The target is a DNA (cytosine-5-)-methyltransferase from Pseudomonadota.

Target sequence: MATPSQLVLSLFPGIDLLGRGFEAEGISVVRGPDLIYGSDIRDFHVPPGRFDGVIGGSPCPDFSKARRTAPTGNGLEMLEEYRRVVLEARPVWWLLENVAQVPDLVIDGYSHQRIDINASECGLPQNRLRHFQFGHRDGHVITVNRQPRITDVEPCCTASEGADQNRRDWRRFCMLQGLPDALDLPAFTLSAKYRAVGNGVPVPMGRLLAAAILQAVPADSVRLCSCGCGRPVQGKAVLAEAACRKRMQRRRDRPGVTQLVPVTGAESL

Starting binder sequence: MTKKERKKFRKKYRKEIRKMKREARRMEREGMNPTNMYIELLKLASKFFLKHIGYFTKEELQEMMKLVKEALE

Here is the predicted structure of the unmutated complex.
């Protein structure tokens, strides 16, 4: 029989599409600090024993591919606040959504795992790659049960699309993000509506992550693709699919890293 | 937490739960769709949580969030 419903704290929730995906799997999500309430994460402290998990997508504009100026450091500060809250709350697990360029968020007492998922692997006709980091207090890992990739896809629903004269219809934009209908956001300007939904993790993507987390397993009970995509491998394979070779090469080519994220001999594989 | 602080918080908590139930019924009477009801109830719950972070037990948080989830049916 399933255990009692998990309780999750959401940091930097926005309108919390990620949390909505978790709710679809029966997980209760409490919103943490956000500008909506005038709450600053730097002043937010939560005692241990209240939450099974922590989720969130820290704002990291410093690492955006579209950024043309030097990083301001604000994104790194928010990652440090995320780490602090996890250390204080001591959840069983944590999940961070961020851009691929964000460094590994190492939190003492937790494992570390990266996961890449496209909305087109979640039943949505959208080309939208998202990156996650996951940690578990007992060293467990997750595998995401991705759906077959949809190939006839629309472009990513971006936060800036509302300013574009060729913007998609609002109802279509919401449905591409996995909402059942257009959201009624009467206090929002047109651009604010698109930004709020476009910044979110598509609902089915969050649902798949939540399901995987509910079935987290000891690391030694599953083998994961060496490229770091988070896909399991079968038999004697080292890589889950052909594209994983390119991803593994990109990991090796990152500045300051000459091999796959080793810590001890065991991590080499 | 002292016994007095706990009693004071329980009174505020019960009052807030009643408020959330009244608001849910009002929104339902007004024909608000379930998604917007959920968003509004979540705002109420989150604001109250943030104001009283250290006072909540896990069970109280679960109870409060159950009311929010019920808006989605």
């Amino acid at each position: 029989m399933a255990t009692p419903s998990q309780l999750v704290l959401s940091l930097f929730p926005g309108i919390d599409l990620l949390g909505r995906g978790f709710e679809a799997e029966g997980i209760s999500v409490v919103r943490g600090p956000d500008l909506i309430y005038g709450s600053d994460i730097r002043d937010f402290h939560v005692p241990p024993g209240r939450f099974d998990g922590v989720i969130g997508g820290s704002p990291c504009p410093d690492f955006s591919k579209a950024r043309r100026t030097a990083p301001t450091g604000n994104g790194l500060e928010m990652l440090e606040e995320y780490r602090r809250v996890v250390l204080e709350a001591r959840p069983v697990w944590w999940l961070l959504e961020n851009v691929a360029q964000v460094p590994d968020l190492v939190i003492d007492g937790y494992s570390h795992q990266r996961i890449d998922i496209n909305a087109s692997e979640c039943g949505l006709p959208q080309n939208r790659l998202r990156h996650f980091q996951f940690g578990h207090r007992d060293g467990h890992v997750i595998t995401v049960n991705r759906q077959p990739r949809i190939t006839d896809v629309e472009p990513c629903c971006t936060a800036s699309e509302g300013a574009d004269q060729n913007r998609r219809d609002w109802r279509r934009f919401c449905m591409l993000q996995g909402l059942p209908d257009a959201l009624d956001l009467p206090a929002f300007t047109l651009s604010a509506k698109y930004r709020a939904v476009g910044n979110g993790v598509p609902v089915p993507m969050g649902r798949l992550l939540a399901a995987a987390i509910l079935q987290a397993v000891p690391a030694d009970s599953v083998r994961l693709c060496s490229c770091g995509c988070g896909r399991p491998v079968q038999g004697k394979a080292v890589l889950a699919e052909a594209a994983c070779r390119k991803r593994m090469q990109r990991r090796r080519d990152r500045p300051g890293v000459t091999q796959l994220v080793p810590v001890t001999g065991a991590e080499s594989l | 937490m002292t016994k007095k602080e706990r009693k004071k918080f329980r009174k505020k908590y019960r009052k807030e739960i009643r408020k959330m139930k009244r608001e849910a019924r009002r929104m339902e009477r007004e024909g608000m769709n379930p998604t917007n009801m959920y968003i509004e109830l979540l705002k109420l719950a989150s604001k109250f949580f943030l104001k009283h972070i250290g006072y909540f037990t896990k069970e109280e948080l679960q109870e409060m969030m159950k009311l929010v989830k019920e808006a989605l049916e």

All structures and binding effects here are model predictions, and experiments might show otherwise.

## Mutant 1

If the binder is edited by p.Lys47Arg + p.Met65Gln, it is predicted to bind the target far less strongly. In the starting binder, Lys47 in helix 2 makes no consistent contact, while Met65 in helix 3 rests against target Val30. The mutant cannot be placed reliably on the target. Polar glutamine may suit that hydrophobic spot poorly, but the replacements are not tested separately. The starting design remains the parent sequence.

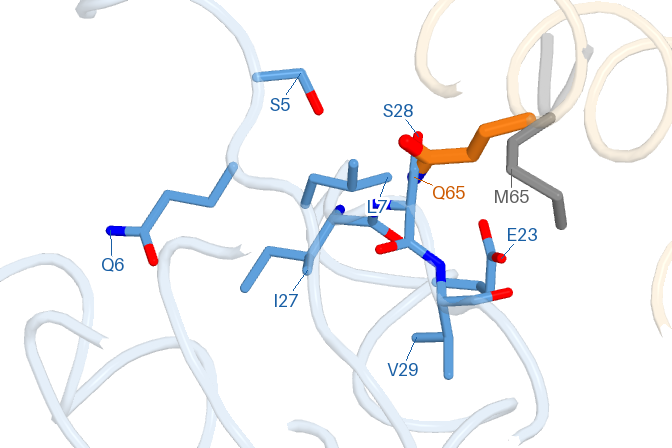
The p.Met65Gln replacement overlaid on the earlier design's pose, with the old side chain gray, the new one orange, and target residues including Leu7, Ser28 and Val29 blue. Dashes in these pictures mark polar contacts in a single prediction; the text goes by what most predictions agree on, which may be fewer bonds.

## Mutant 2

The p.Ile53Phe replacement enhances predicted affinity. In helix 2, Ile53 lies against target Phe44 and Val46, whereas Phe53 meets Phe44 and His45. An aromatic ring plausibly fits these ring-bearing neighbors better. Binder Tyr38 also gains a hydrogen bond to target Glu23. This mutant becomes the parent sequence.

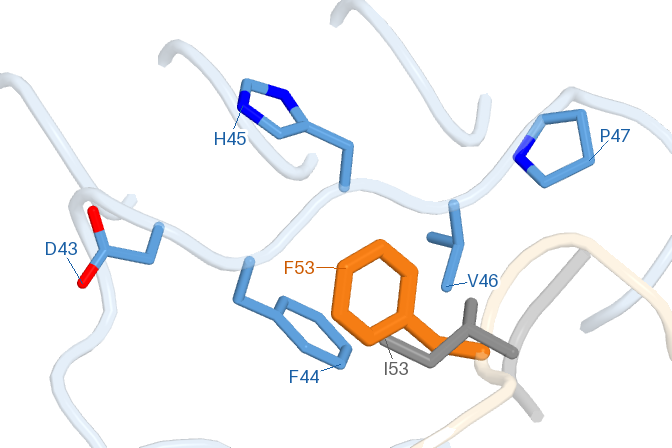
The p.Ile53Phe replacement beside target Phe44, His45 and Val46.

## Mutant 3

The p.Leu50Val mutant's computed affinity appears far lower than that of the parent sequence. Leu50 in helix 2 covers target Gly32, Pro33 and Phe44, and with valine no dependable binding position emerges. The shorter side chain may supply too little packing in this particular sequence, though there are no modelled contacts to confirm it. The replacement is dropped.

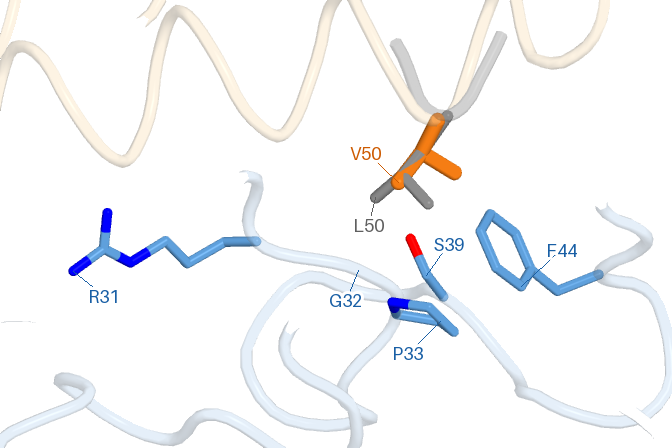
The p.Leu50Val replacement near target Gly32, Pro33 and Phe44.

## Mutant 4

With p.Ile39Gln, the binder is expected to bind more strongly. Ile39 in helix 2 only grazes target Asp184, while Gln39 forms a hydrogen bond with target Arg31. An amide probably suits these charged surroundings better than a hydrocarbon does. Although binder Gln62 loses contact with target Leu7, the replacement is carried forward.

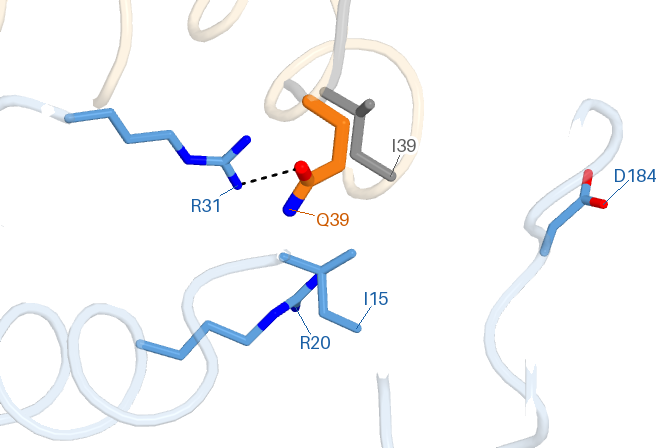
The p.Ile39Gln replacement among target Arg20, Arg31 and Asp184.

## Mutant 5

The p.Ser46Gln + p.Phe56Tyr combination reduces predicted affinity. Ser46 in helix 2 hydrogen-bonds to the backbone of target Arg31. The longer Gln46 leans on Arg31 and bonds to the Gly32 backbone instead. In the binder's loop, Tyr56 keeps the backbone hydrogen bond that Phe56 makes to target Arg50. Binder Asn33 and Thr35 even gain contacts, so the decline has no clear structural explanation. Neither replacement is kept.

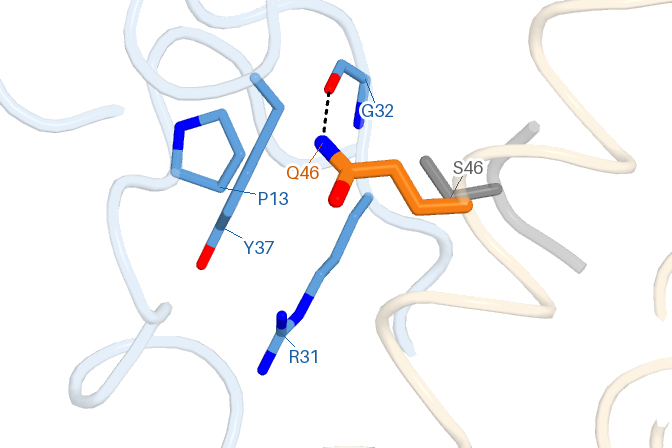
The p.Ser46Gln replacement near target Arg31, Gly32 and Tyr37.

## Mutant 6

For p.Asn36Leu + p.Phe49Ile, modelled affinity seems far lower than for the parent sequence. Both positions are in helix 2. Asn36 just brushes target Asp184, and Leu36 makes no lasting contact. Phe49 sits among target Leu9, Val30, Phe44 and Phe51, of which Ile49 reaches only Val30. Underfilling this hydrophobic pocket is the likelier cause, although the pair does not isolate it. The parent sequence stands.

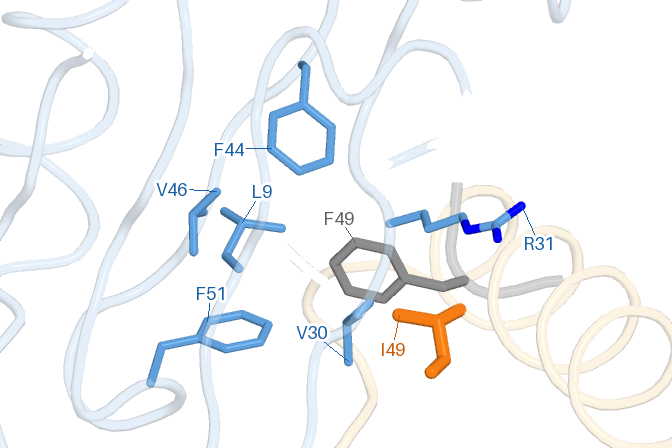
The p.Phe49Ile replacement amid target Leu9, Val30, Phe44 and Phe51.

## Mutant 7

If edited by p.Phe49Met, the binder is predicted to bind much less strongly. Met49 retains target Val30 but loses Leu9, Phe44 and Phe51. Binder Phe53 leaves target His45 and picks up Leu9 and Phe51, apparently without making up the loss. This single replacement suggests that the pocket needs the shape of the phenyl ring as well as its hydrophobicity. Phe49 is retained.

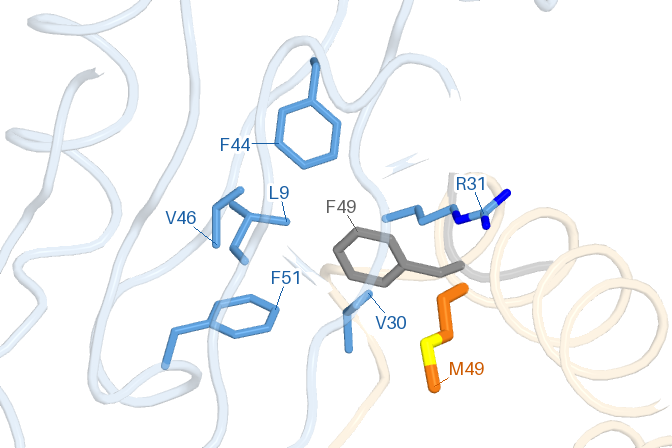
The p.Phe49Met replacement amid target Leu9, Val30, Phe44 and Phe51.

## Mutant 8

The p.Phe53Trp replacement is roughly neutral for predicted affinity. Trp53 keeps the contacts of Phe53 with target Phe44 and His45, extends to Asp43, and hydrogen-bonds to the His45 backbone. The site seems to have room for a larger ring, but the added contacts bring no evident benefit. The parent sequence keeps Phe53.

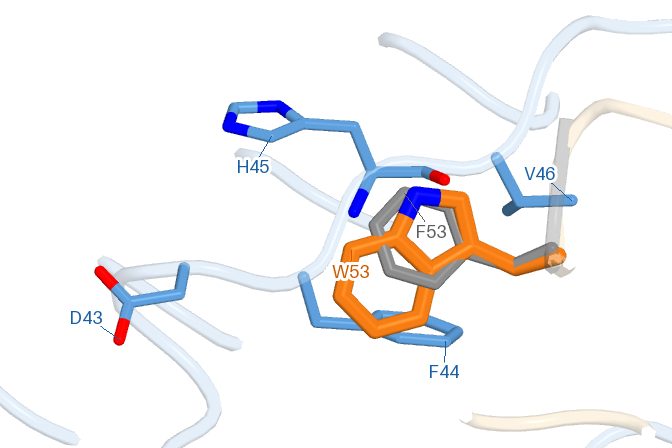
The p.Phe53Trp replacement beside target Asp43, Phe44 and His45.

## Mutant 9

Compared with the parent sequence, the p.Leu61Phe mutant appears to have lower computed affinity. Leu61 in helix 3 rests on target Leu7 and Phe51. Phe61 keeps Leu7 but trades Phe51 for Ser28, Val29 and Val30, and the binder shifts on the target. Despite new contacts elsewhere, binder Phe49 loses target Leu9 and Phe44, and binder Leu50 loses target Gly32. The bulkier ring probably pushes the hydrophobic face out of register, and it is not adopted.

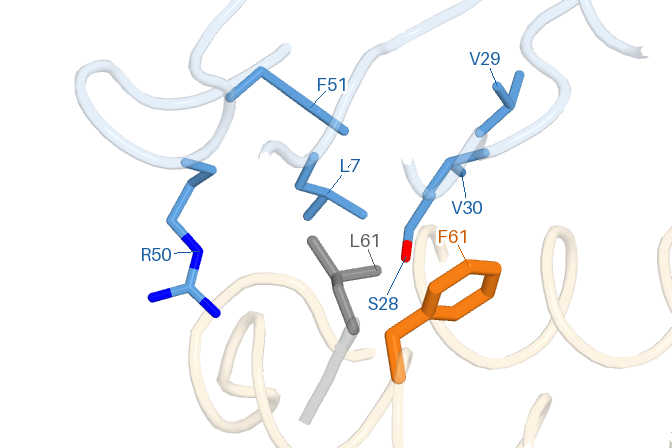
The p.Leu61Phe replacement near target Leu7, Ser28, Val29, Val30 and Phe51.

## Mutant 10

Given p.Phe49Ile + p.Leu61Met, the binder is expected to bind far less strongly. Met61 preserves the contacts of leucine with target Leu7 and Phe51 and adds Arg50. Ile49 again reaches only target Val30, and binder Phe53 again moves from target His45 toward Phe51. The resemblance to mutants 6 and 7 points to the missing Phe49 ring, leaving the effect of Met61 uncertain. Both replacements are discarded.

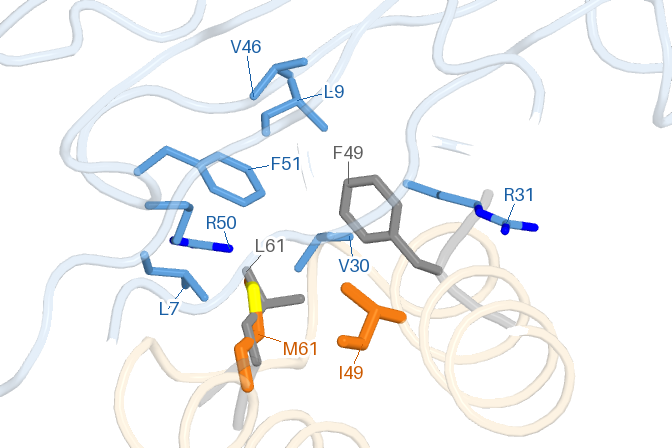
The p.Phe49Ile + p.Leu61Met replacements near target Leu7, Leu9, Val30, Arg50 and Phe51.

## Mutant 11

The p.Leu50Lys + p.Met65Ile combination sharply reduces predicted affinity, and no credible bound arrangement is found. Lysine brings a charge to the position where Leu50 covers target Gly32, Pro33 and Phe44. Isoleucine is shorter and more branched than the Met65 that reaches target Val30. Either could disrupt nonpolar packing, and the parent sequence is unchanged.

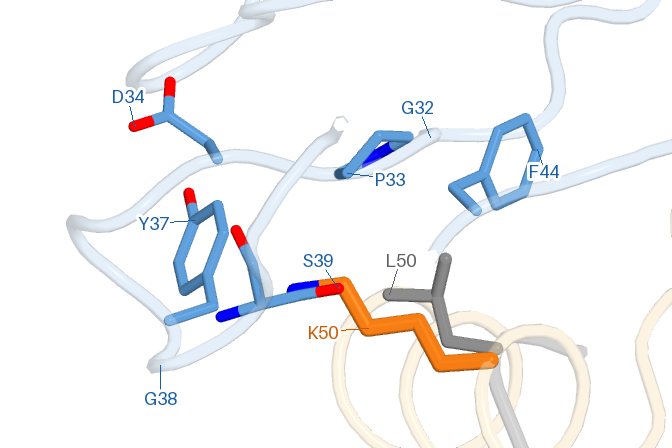
The p.Leu50Lys replacement overlaid on the earlier design's pose, near target Gly32, Pro33 and Phe44.

## Mutant 12

The modelled affinity of p.Tyr38Trp + p.Phe49Trp seems far below that of the parent sequence. Its position on the target is unresolved. Trp38 in helix 2 lacks the tyrosine hydroxyl suited to hydrogen bonding with target Glu23, and Trp49 may be too large for the pocket that holds phenylalanine. Their effects cannot be separated, and neither is carried forward.

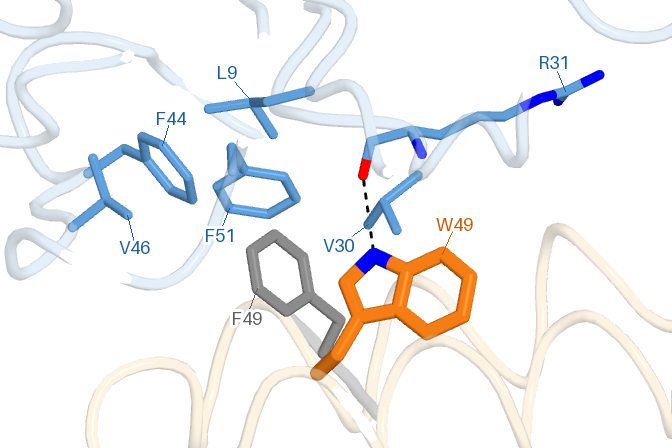
The p.Phe49Trp replacement amid target Leu9, Val30, Phe44 and Phe51.

## Mutant 13

If the binder receives p.Leu42Lys + p.Gly54Ile, it is predicted to bind more strongly. Both positions lie in helix 2. Lys42 preserves the packing of Leu42 against target Arg31, and adds salt bridges to Asp16 and Glu23 and a hydrogen bond to the Val29 backbone. Ile54, like the glycine, only skims target Pro47 and Arg50. Binder Thr35 and Asn36 also gain hydrogen bonds, to target Arg20 and Ala182 respectively. Charge pairing is a plausible source of the gain, but lysine is not tested alone. Both replacements enter the parent sequence.

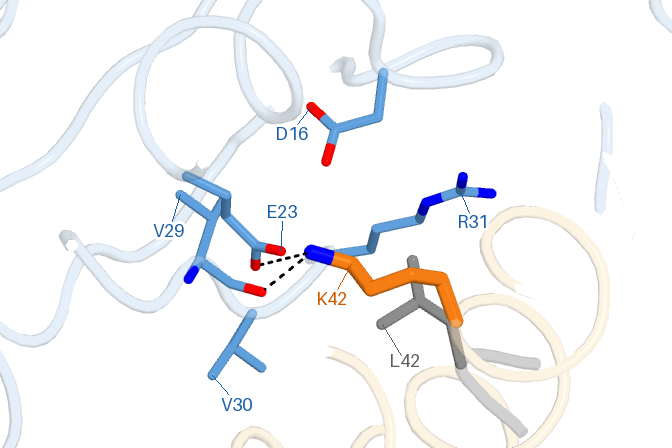
The p.Leu42Lys replacement among target Asp16, Glu23, Val29 and Arg31.

## Mutant 14

The p.Lys43Val + p.Leu50Val combination enhances predicted affinity. In helix 2, Val43 lies against target Tyr37 as Lys43 does, and binder Lys47 now joins it. Val50 keeps target Gly32 and Pro33 but gives up Phe44, while binder Gln39 loses a hydrogen bond to target Arg20. The same p.Leu50Val fares very poorly in mutant 3, so its effect seems to depend on Val43 or on the replacements adopted since. The contacts do not show which. Both replacements are kept.

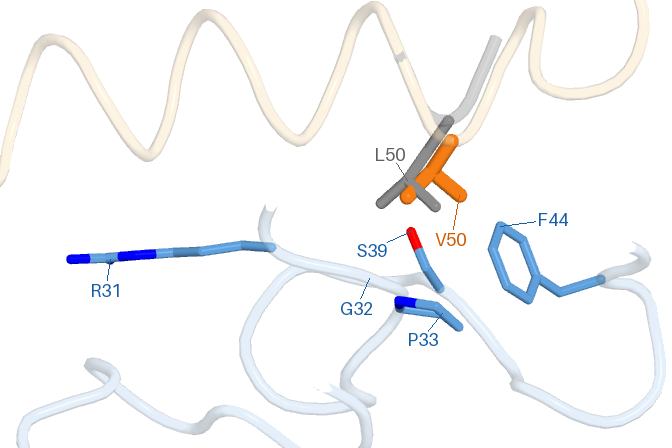
The p.Leu50Val replacement near target Gly32, Pro33 and Phe44.

## Final design

Mutant 14 is the best design overall, with a confidently modelled interface and far stronger predicted binding than the start. It carries p.Ile39Gln + p.Leu42Lys + p.Lys43Val + p.Leu50Val + p.Ile53Phe + p.Gly54Ile.

Final binder sequence: MTKKERKKFRKKYRKEIRKMKREARRMEREGMNPTNMYQELKVLASKFFVKHFIYFTKEELQEMMKLVKEALE

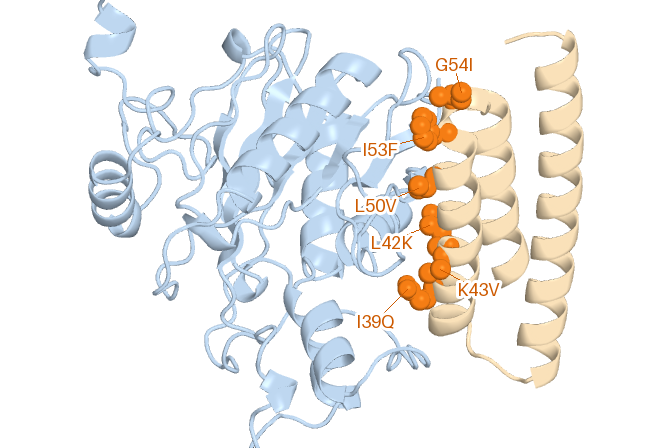
The final complex, with the target pale blue, the binder pale orange, and side chains that differ from the start shown as orange spheres.

## What the target favors

The predictions favor a hydrophobic face built around binder Phe49, which fills the pocket formed by target Leu9, Val30, Phe44 and Phe51. Around it, they favor phenylalanine or tryptophan at binder position 53 against target Phe44 and His45, Leu61 against target Leu7 and Phe51, and Met65 over target Val30. Binder position 50 appears to suit a nonpolar side chain on target Gly32 and Pro33, with valine succeeding only in the final combination, alongside Val43 on target Tyr37.

Earlier along helix 2, the favored chemistry is polar. Binder Gln39 and Ser46 hydrogen-bond to target Arg31, while binder Tyr38 and the positively charged Lys42 engage target Glu23.

The predictions argue against replacing binder Phe49, since every mutant with isoleucine, methionine or tryptophan there fares far worse, and against phenylalanine at position 61. Lys50, Gln46 and replacements of Met65 also warrant caution, though each is seen only in combination. Extra contacts do not by themselves raise predicted affinity, particularly when the packing around binder Phe49 is disturbed.